# Substitutions in a nanobody against an actinomycete antibiotic biosynthesis monooxygenase

The binder, a nanobody, covers a surface of this Actinomycetes antibiotic biosynthesis monooxygenase where helices lie beside β-strands. The helical side presents positively charged side chains, while one strand offers backbone hydrogen bonds and a mix of nonpolar and acidic residues.

Target sequence: MTAVTLMMLARIPEDGLPAFDTYENTVLPLLARYRGTLERRLRGTDDRTEIHLITFASEADYQAYRKDPERLAAAPGLQASRAEVEVFTVRDLG

Starting nanobody: QVQLVESGGGSVQAGGSLRLSCAASGQTLSINILGWFRQAPGKEREGVAALKVDDDKTYYADSVKGRFTVSLDNAKNTVYLQMNSLKPEDTALYYCAATNRLFIRVLPASKYRYWGQGTQVTVSA

In silico complex, binder last:
Amino acid sequence: MTAVTLMMLARIPEDGLPAFDTYENTVLPLLARYRGTLERRLRGTDDRTEIHLITFASEADYQAYRKDPERLAAAPGLQASRAEVEVFTVRDLG
Amino acid sequence: QVQLVESGGGSVQAGGSLRLSCAASGQTLSINILGWFRQAPGKEREGVAALKVDDDKTYYADSVKGRFTVSLDNAKNTVYLQMNSLKPEDTALYYCAATNRLFIRVLPASKYRYWGQGTQVTVSA
Repeated sequence: MTAVTLMMLARIPEDGLPAFDTYENTVLPLLARYRGTLERRLRGTDDRTEIHLITFASEADYQAYRKDPERLAAAPGLQASRAEVEVFTVRDLG
Repeated sequence: QVQLVESGGGSVQAGGSLRLSCAASGQTLSINILGWFRQAPGKEREGVAALKVDDDKTYYADSVKGRFTVSLDNAKNTVYLQMNSLKPEDTALYYCAATNRLFIRVLPASKYRYWGQGTQVTVSA
């Protein structure tokens, strides 16, 4: 079992920020259920971008987080924000 | 890198059915959306169907709704396109595509990062 590290990049319309924040406040606490850790959370100074660095103890943990019923139920809020999200698997180069 | 390999194309008479398969391999953990696209000679590539991996929600172009079904076998990392009631205008090179992006409109081809080589579907009158 190999730990997995993910980077998320979001581009958030200015009028979508409240919905985006509500979504993040709902789903980020769920990481702990799946041995996930939010290592860094960074927001652009104009509030138009956000970056997460997240680790999971295993790929299976990440896949379980993706299917979490509360996370899935929150998805309409992300949609309402109109944020565009990209997810990358990454490795730490130090 | 993600590799996508399509199969299942062929020739069929109008009214027939085909099932396309797309096997995904490589760094598939970041994939959020899988889609099927097609391109007929002289036309732009168009989105046909897409599936969001997390919730299995599906999306279809109006021209194929009710006739085509997209599905995902997570265990095999394989996405399928079941094509029923085929028409000559469905003749095209069909592509599987994947993206690590998550967005509202899932059929625009410009949103997709990884592409297969395509499989030909030919529907004769």

At the start, the binder's CDR1 loop spans helix and strand, CDR2 meets target Arg66, Lys67 and Arg71, and CDR3 pairs with the backbone of target Val85 and Val87. Numbering runs sequentially along each chain rather than by an antibody scheme, and every substitution is in the binder. However plausible they seem, all structures and binding effects here are computed, not measured.

## Trial 1: Arg113→Asn

Arg113, in CDR3, only grazes target Glu86 and Phe88. With asparagine in its place, the design ranks about level with the start, which remains the running best. Asn113 makes no lasting contact, suggesting that the arginine contributes little in this design.

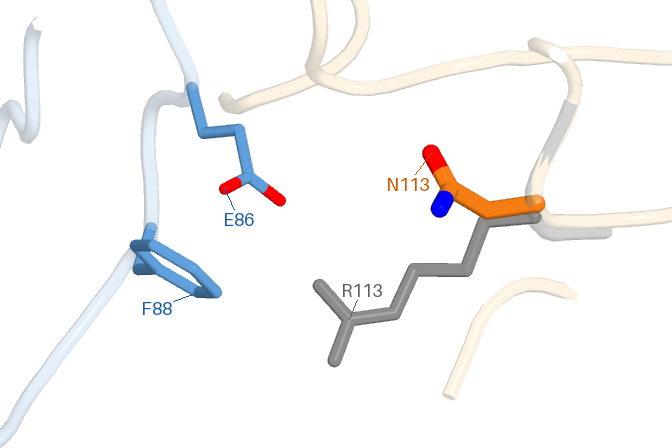
Arg113→Asn, with the old side chain in gray, the new one in orange, and target Glu86 and Phe88 in blue. Dashes in these pictures mark polar contacts in a single prediction; the description keeps to bonds found in a majority of the models.

## Trial 2: Ser30→Gly, Asp54→Ser and Asp55→Tyr

Ser30 in CDR1 rests against target Val87 and Phe88. In CDR2, Asp54 forms salt bridges with target Arg66 and Arg71 and a backbone hydrogen bond to Lys67, while Asp55 brushes target Leu72. Computed binding goes down sharply.

The variant cannot be placed reliably on the target. Removing negative charge beside two arginines is a plausible cause, though the three effects cannot be separated.

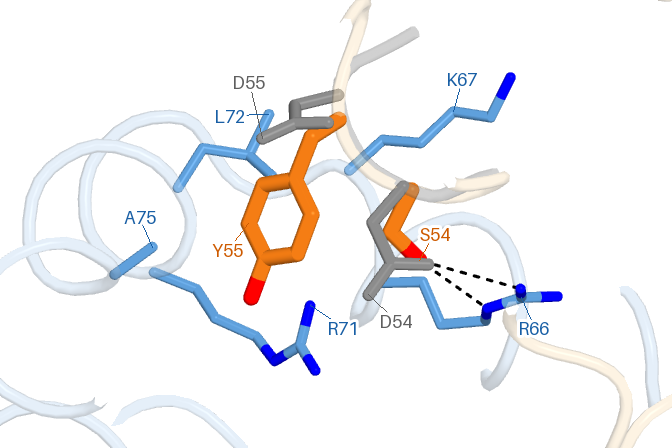
Asp54→Ser and Asp55→Tyr beside target Arg66, Lys67, Arg71 and Leu72.

## Trial 3: Leu29→Asn

Leu29 in CDR1 nestles among target Val4, Glu59, Tyr62, Gln63 and Thr89, and its backbone hydrogen-bonds to Arg66. The asparagine variant ranks far lower, with no dependable binding geometry. Asparagine is close to leucine in size, so the likely problem is a polar amide where nonpolar packing is needed.

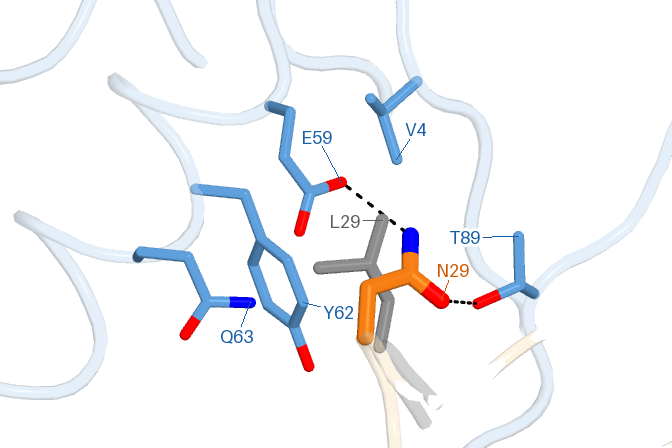
Leu29→Asn among target Val4, Glu59, Tyr62, Gln63 and Thr89.

## Trial 4: Leu29→Tyr and Asp56→Phe

Aromatic rings replace both Leu29, which lies against target Val4 and Tyr62, and CDR2's Asp56, which just reaches target Lys67. The calculation strongly disfavors the pair and leaves the binder's position uncertain. Tyrosine's hydroxyl-tipped ring may fit the leucine site poorly, but the substitution at 56 could also be responsible.

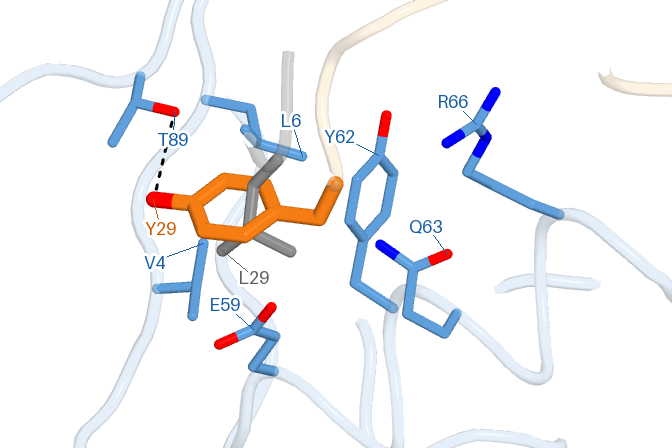
Leu29→Tyr with target residues including Val4, Leu6, Tyr62 and Thr89.

## Trial 5: Leu29→Asp

Aspartate alone replaces Leu29, whose target neighbors include Val4, Tyr62 and Glu59. This variant is predicted to bind much more weakly, and no trustworthy complex emerges. A short, charged side chain probably gives up leucine's packing and may also repel target Glu59.

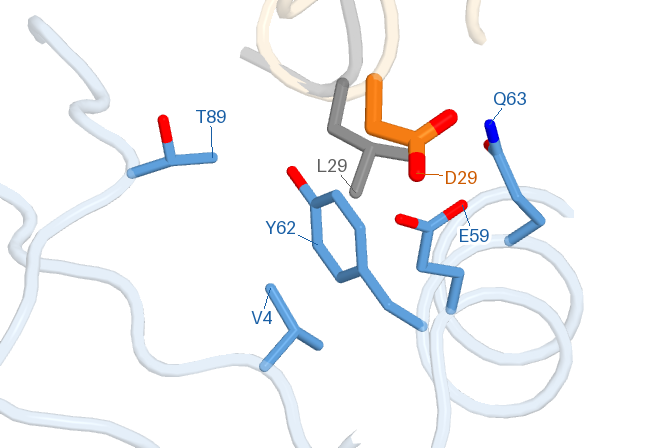
Leu29→Asp laid onto the earlier design's pose, near target Val4, Glu59 and Tyr62.

## Trial 6: Leu29→Gly, Ser30→Arg and Arg101→Ala

Leu29 sits between the target's helix and strands, Ser30 touches target Val87 and Phe88, and Arg101 in CDR3 lies against target Glu86. Replacing all three brings a large drop in computed binding.

The model is too uncertain to show new contacts. Glycine would leave the leucine site empty, which may be enough to explain the drop, although the other substitutions could add to it.

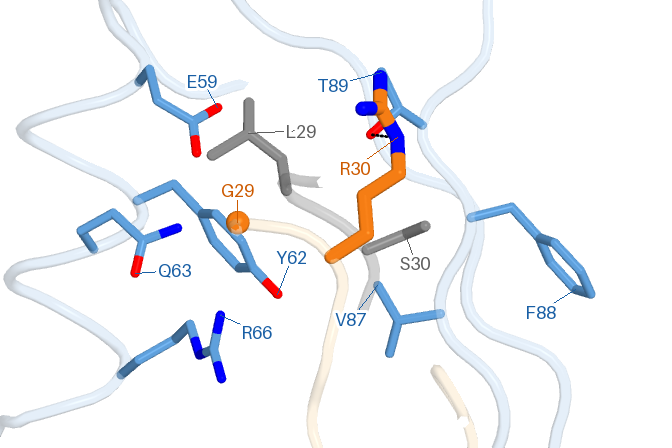
Leu29→Gly and Ser30→Arg near target Tyr62, Val87, Phe88 and Thr89.

## Trial 7: Asn32→Trp

Asn32 in CDR1 hydrogen-bonds to target Arg66. With tryptophan here, the design ranks lower than the running best.

Trp32 loses that bond and presses against target Arg66, Arg71 and Val87. Touching more of the target is no guarantee of a gain: the bulky ring may disturb the arginines that pair with binder Asp54.

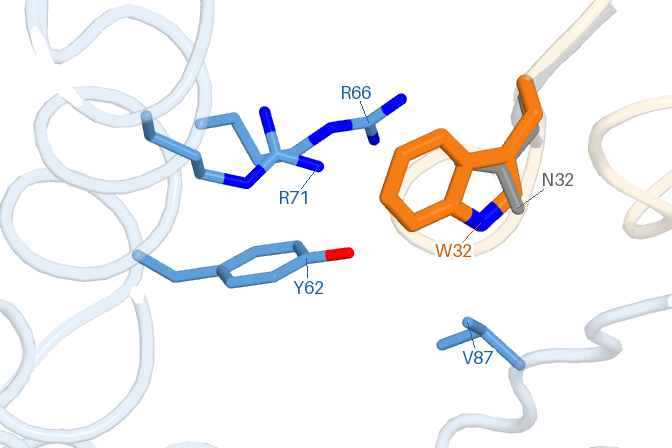
Asn32→Trp with target Tyr62, Arg66, Arg71 and Val87.

## Trial 8: Asp54→Val and Asp56→Ile

Two CDR2 aspartates become branched and nonpolar: Asp54, the partner of target Arg66 and Arg71, and Asp56, in faint contact with target Lys67. The design ranks far lower and finds no reliable placement. Neither new side chain can form a salt bridge, so lost charge pairing is a likely reason, with each position's share unknown.

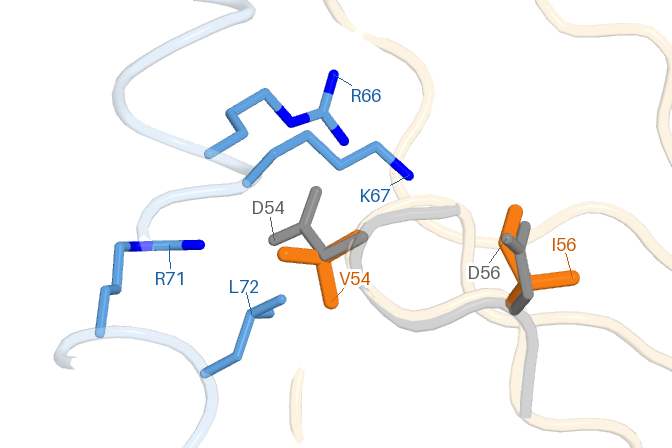
Asp54→Val and Asp56→Ile laid onto the earlier design's pose, beside target Arg66, Lys67 and Arg71.

## Trial 9: Asn32→Leu

Asn32, the hydrogen-bond partner of target Arg66, now becomes leucine. Computed binding goes up, and this design becomes the running best.

Leu32 trades the hydrogen bond for contact with target Val87, while binder Leu29 loses its packing against target Gln63. A medium-sized nonpolar side chain seems to suit the valine without intruding on the arginines as tryptophan may.

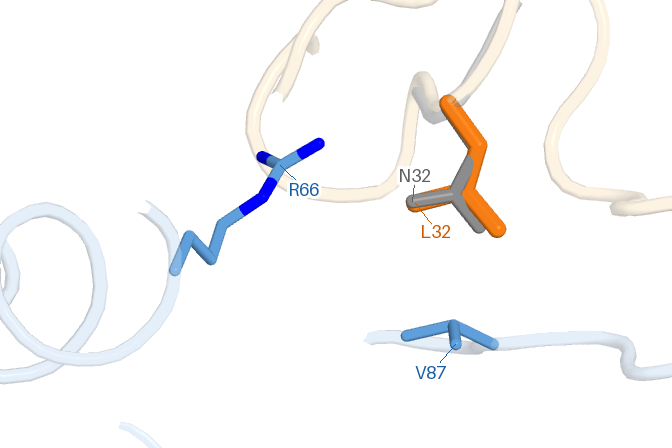
Asn32→Leu with target Arg66 and Val87.

## Trial 10: Ile31→Trp, Lys52→Leu and Asn100→Phe

In the Leu32 design, the backbone of CDR1's Ile31 bonds to target Arg66, and CDR2's Lys52 has no persistent contact. Asn100 in CDR3 hydrogen-bonds to the backbone of target Val87 through both its backbone and its side chain. The triple substitution is heavily disfavored by the calculation.

No clear bound arrangement results. Phenylalanine cannot make asparagine's side-chain bond, and two large rings may crowd the loops, but no single cause is isolated.

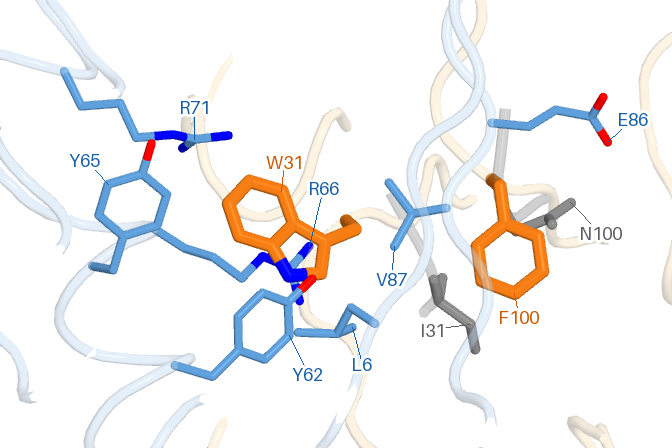
Asn100→Phe and Ile31→Trp laid onto the earlier design's pose, near target Tyr62, Arg66 and Val87.

## Trial 11: Ser30→Gly, Val53→Thr and Val106→Lys

Ser30 contacts target Val87 and Phe88, Val53 in CDR2 makes a backbone hydrogen bond to target Lys67, and Val106 in CDR3 has no regular target partner. Computed binding is essentially unchanged, so the running best stays.

Gly30 only skims target Val87 and Thr89. Thr53 hydrogen-bonds to target Arg66 and binder Asp54 gains contact with target Leu72, but binder Leu29 and Ile31 lose their backbone bonds to Arg66. Gains and losses may cancel. The tolerance of Gly30 here points toward the CDR2 substitutions as the trouble in trial 2.

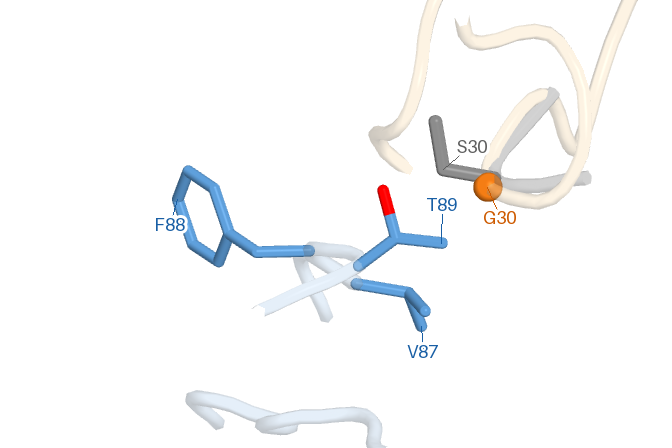
Ser30→Gly beside target Val87, Phe88 and Thr89.

## Trial 12: Leu29→Phe, Ile104→Gln and Pro108→Asp

Leu29 touches target Val4, Glu59, Tyr62 and Thr89. In CDR3, Ile104 leans on target Arg82, and Pro108 makes no sustained contact. The variant is predicted to bind more tightly, and all three substitutions join Leu32 in the running best.

Phe29 keeps leucine's contacts and adds a backbone hydrogen bond to target Gln63. Gln104 still meets Arg82 and hydrogen-bonds to both the backbone and side chain of target Gln79, while Asp108 finds no partner. Binder Phe103 gains contact with target Glu84, as binder Ser30 and Leu32 lose theirs with Val87. The added hydrogen bonds may explain the gain, but the credit belongs to the set.

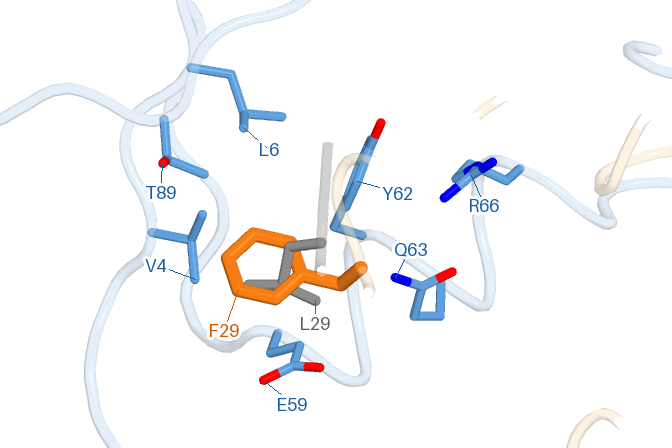
Leu29→Phe among target residues including Val4, Glu59, Tyr62, Gln63 and Thr89.

## Trial 13: Val53→Thr and Asp54→Asn

Both old residues make backbone hydrogen bonds to target Lys67, and Asp54 also pairs with target Arg66 and Arg71. Computed binding goes down steeply.

Thr53 bonds to Arg66, but Asn54 merely rests on target Leu72, with both salt bridges gone. The Lys67 bonds disappear, as does binder Ile31's backbone bond to Arg66. Since Thr53 is tolerated in trial 11 and asparagine resembles aspartate in shape, the missing charge is the likeliest cause.

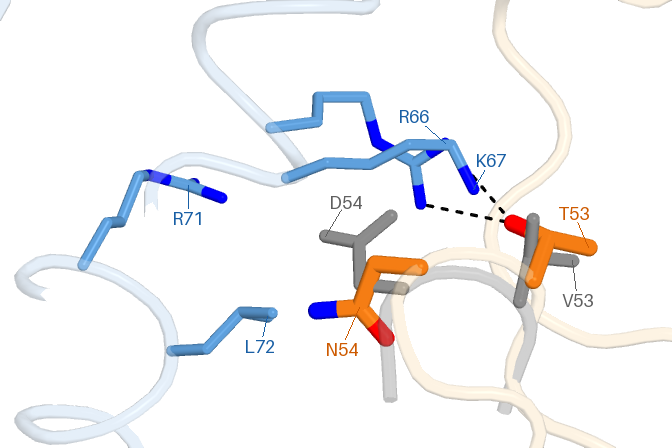
Asp54→Asn and Val53→Thr with target Arg66, Lys67, Arg71 and Leu72.

## Trial 14: Ile31→Leu and Asp54→Glu

Ile31 bonds through its backbone to target Arg66, and Asp54 bridges that arginine and Arg71. The double variant ranks far below the running best.

Leu31 retains its backbone bond. Glu54 keeps the links to target Lys67 and Arg71 and touches Leu72, but loses Arg66. Charge alone appears insufficient: glutamate's extra carbon may misplace the carboxylate, although an effect of Leu31 cannot be excluded.

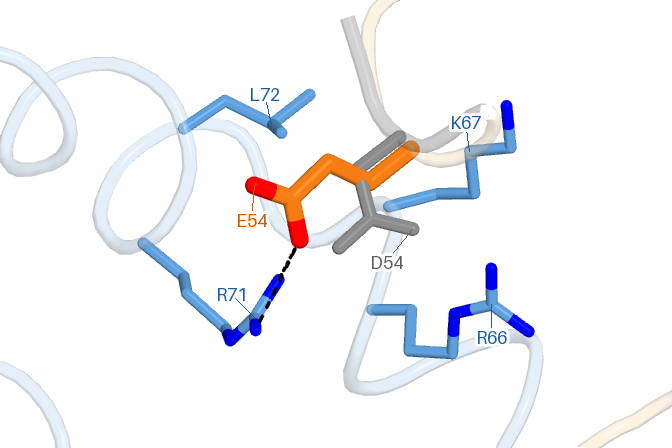
Asp54→Glu with target Arg66, Lys67, Arg71 and Leu72.

## Trial 15: Asp54→His, Leu102→Ile and Phe103→Ser

Asp54 holds the two target arginines, while in CDR3 Leu102 pairs backbone to backbone with target Val85 and Phe103 lies on target Glu84. Much weaker binding is predicted for this combination, and its contacts cannot be assigned with confidence. Histidine lacks the negative charge, which fits the other results at 54, but the CDR3 substitutions may also unsettle the strand pairing.

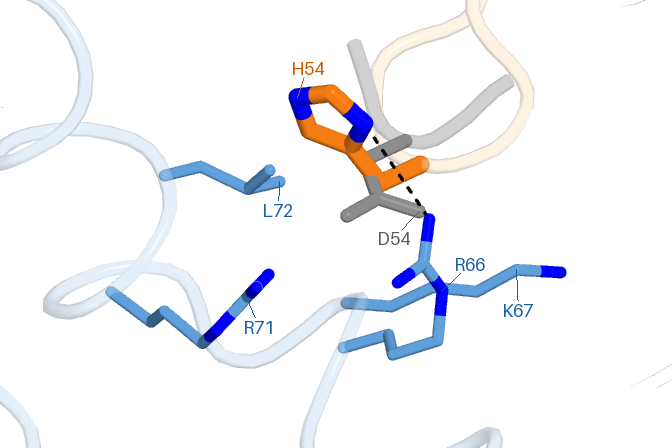
Asp54→His with target Arg66, Lys67, Arg71 and Leu72.

## Trial 16: Gln27→Asp and Phe29→Leu

Gln27 in CDR1 scarcely reaches target Thr89. Phe29, which sits against target Val4, Glu59, Tyr62 and Thr89, returns to leucine. The calculation favors the pair, and both pass into the running best.

Asp27 hydrogen-bonds to Thr89. Leu29 exchanges the backbone bond to target Gln63 for packing against it. The bond from Asp27 may drive the gain, though neither substitution is tested alone. Phenylalanine is evidently not required at 29.

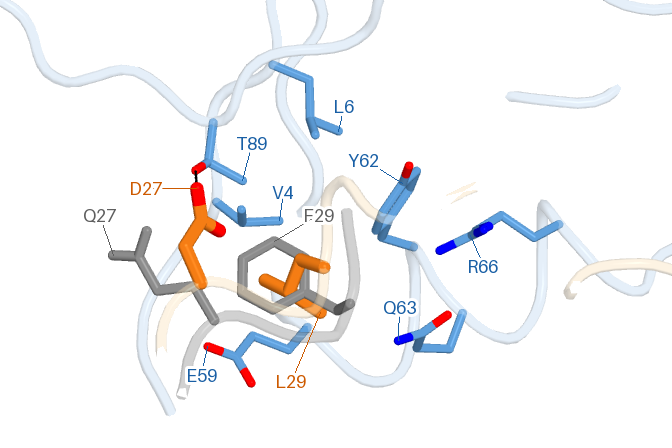
Phe29→Leu and Gln27→Asp near target Val4, Tyr62, Gln63 and Thr89.

## Trial 17: Leu29→Arg, Val53→Trp and Arg101→Lys

Leu29 occupies its site by target Val4 and Tyr62, Val53 bonds to target Lys67, and Arg101 now forms a salt bridge with target Glu86. The ranking hardly moves, and these substitutions are not carried forward.

Arg29 lies along target Glu59 and Thr89, with backbone bonds to Tyr62 and Arg66. Trp53 keeps the Lys67 bond and adds packing against Arg66, while Lys101 touches Glu86 without the salt bridge. Arginine's long hydrocarbon stem may partly stand in for leucine, and Trp53 may offset losses elsewhere.

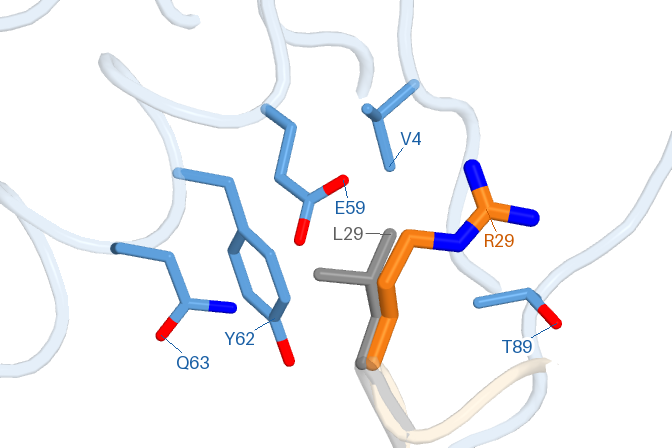
Leu29→Arg among target Val4, Glu59, Tyr62, Gln63 and Thr89.

## The resulting design

The overall best design comes from trial 16: QVQLVESGGGSVQAGGSLRLSCAASGDTLSILILGWFRQAPGKEREGVAALKVDDDKTYYADSVKGRFTVSLDNAKNTVYLQMNSLKPEDTALYYCAATNRLFQRVLDASKYRYWGQGTQVTVSA

It carries Gln27→Asp, Asn32→Leu, Ile104→Gln and Pro108→Asp, ranks far higher than the start, and has a confidently predicted interface. In this model, binder Ser30 and Leu32 contact target Val87. Salt bridges join binder Arg101 and Arg113 to target Glu86, and binder Lys111 to target Glu84.

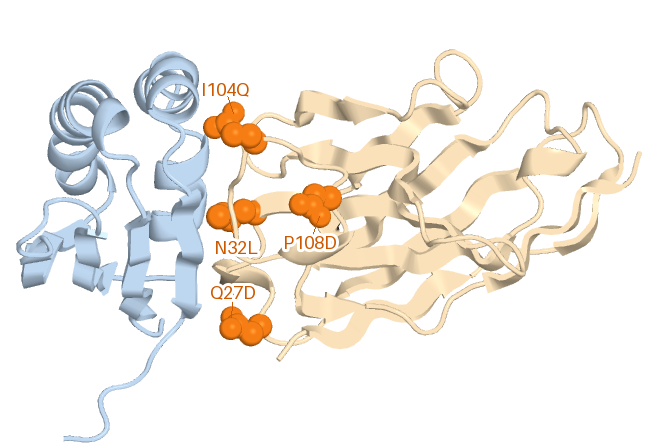
The whole final complex, with the target pale blue, the binder pale orange and the side chains that differ from the start as orange spheres.

## What this target wants from a binder

The predictions favor aspartate at binder position 54, where its charge and length appear to suit target Arg66 and Arg71. Every variant replacing it ranks far lower, though each also carries other substitutions. At binder position 29 they favor leucine against target Val4, Tyr62 and Thr89, with phenylalanine and arginine tolerated in combinations. Leucine at 32, beside target Val87, is the only gain traced to a single substitution.

The favored designs also keep the backbone pairing of binder Asn100 and Leu102 with target Val87 and Val85, and place basic CDR3 residues near the target's strand glutamates. Hydrogen-bonding side chains at 27 and 104, reaching target Thr89 and Gln79, accompany further computed gains.

The calculations argue against short polar or acidic residues at 29, tryptophan at 32, and any change to the charge or reach of Asp54. On the weaker evidence of combined substitutions, glycine or tyrosine at 29 and large rings at 31 and 100 are also best avoided.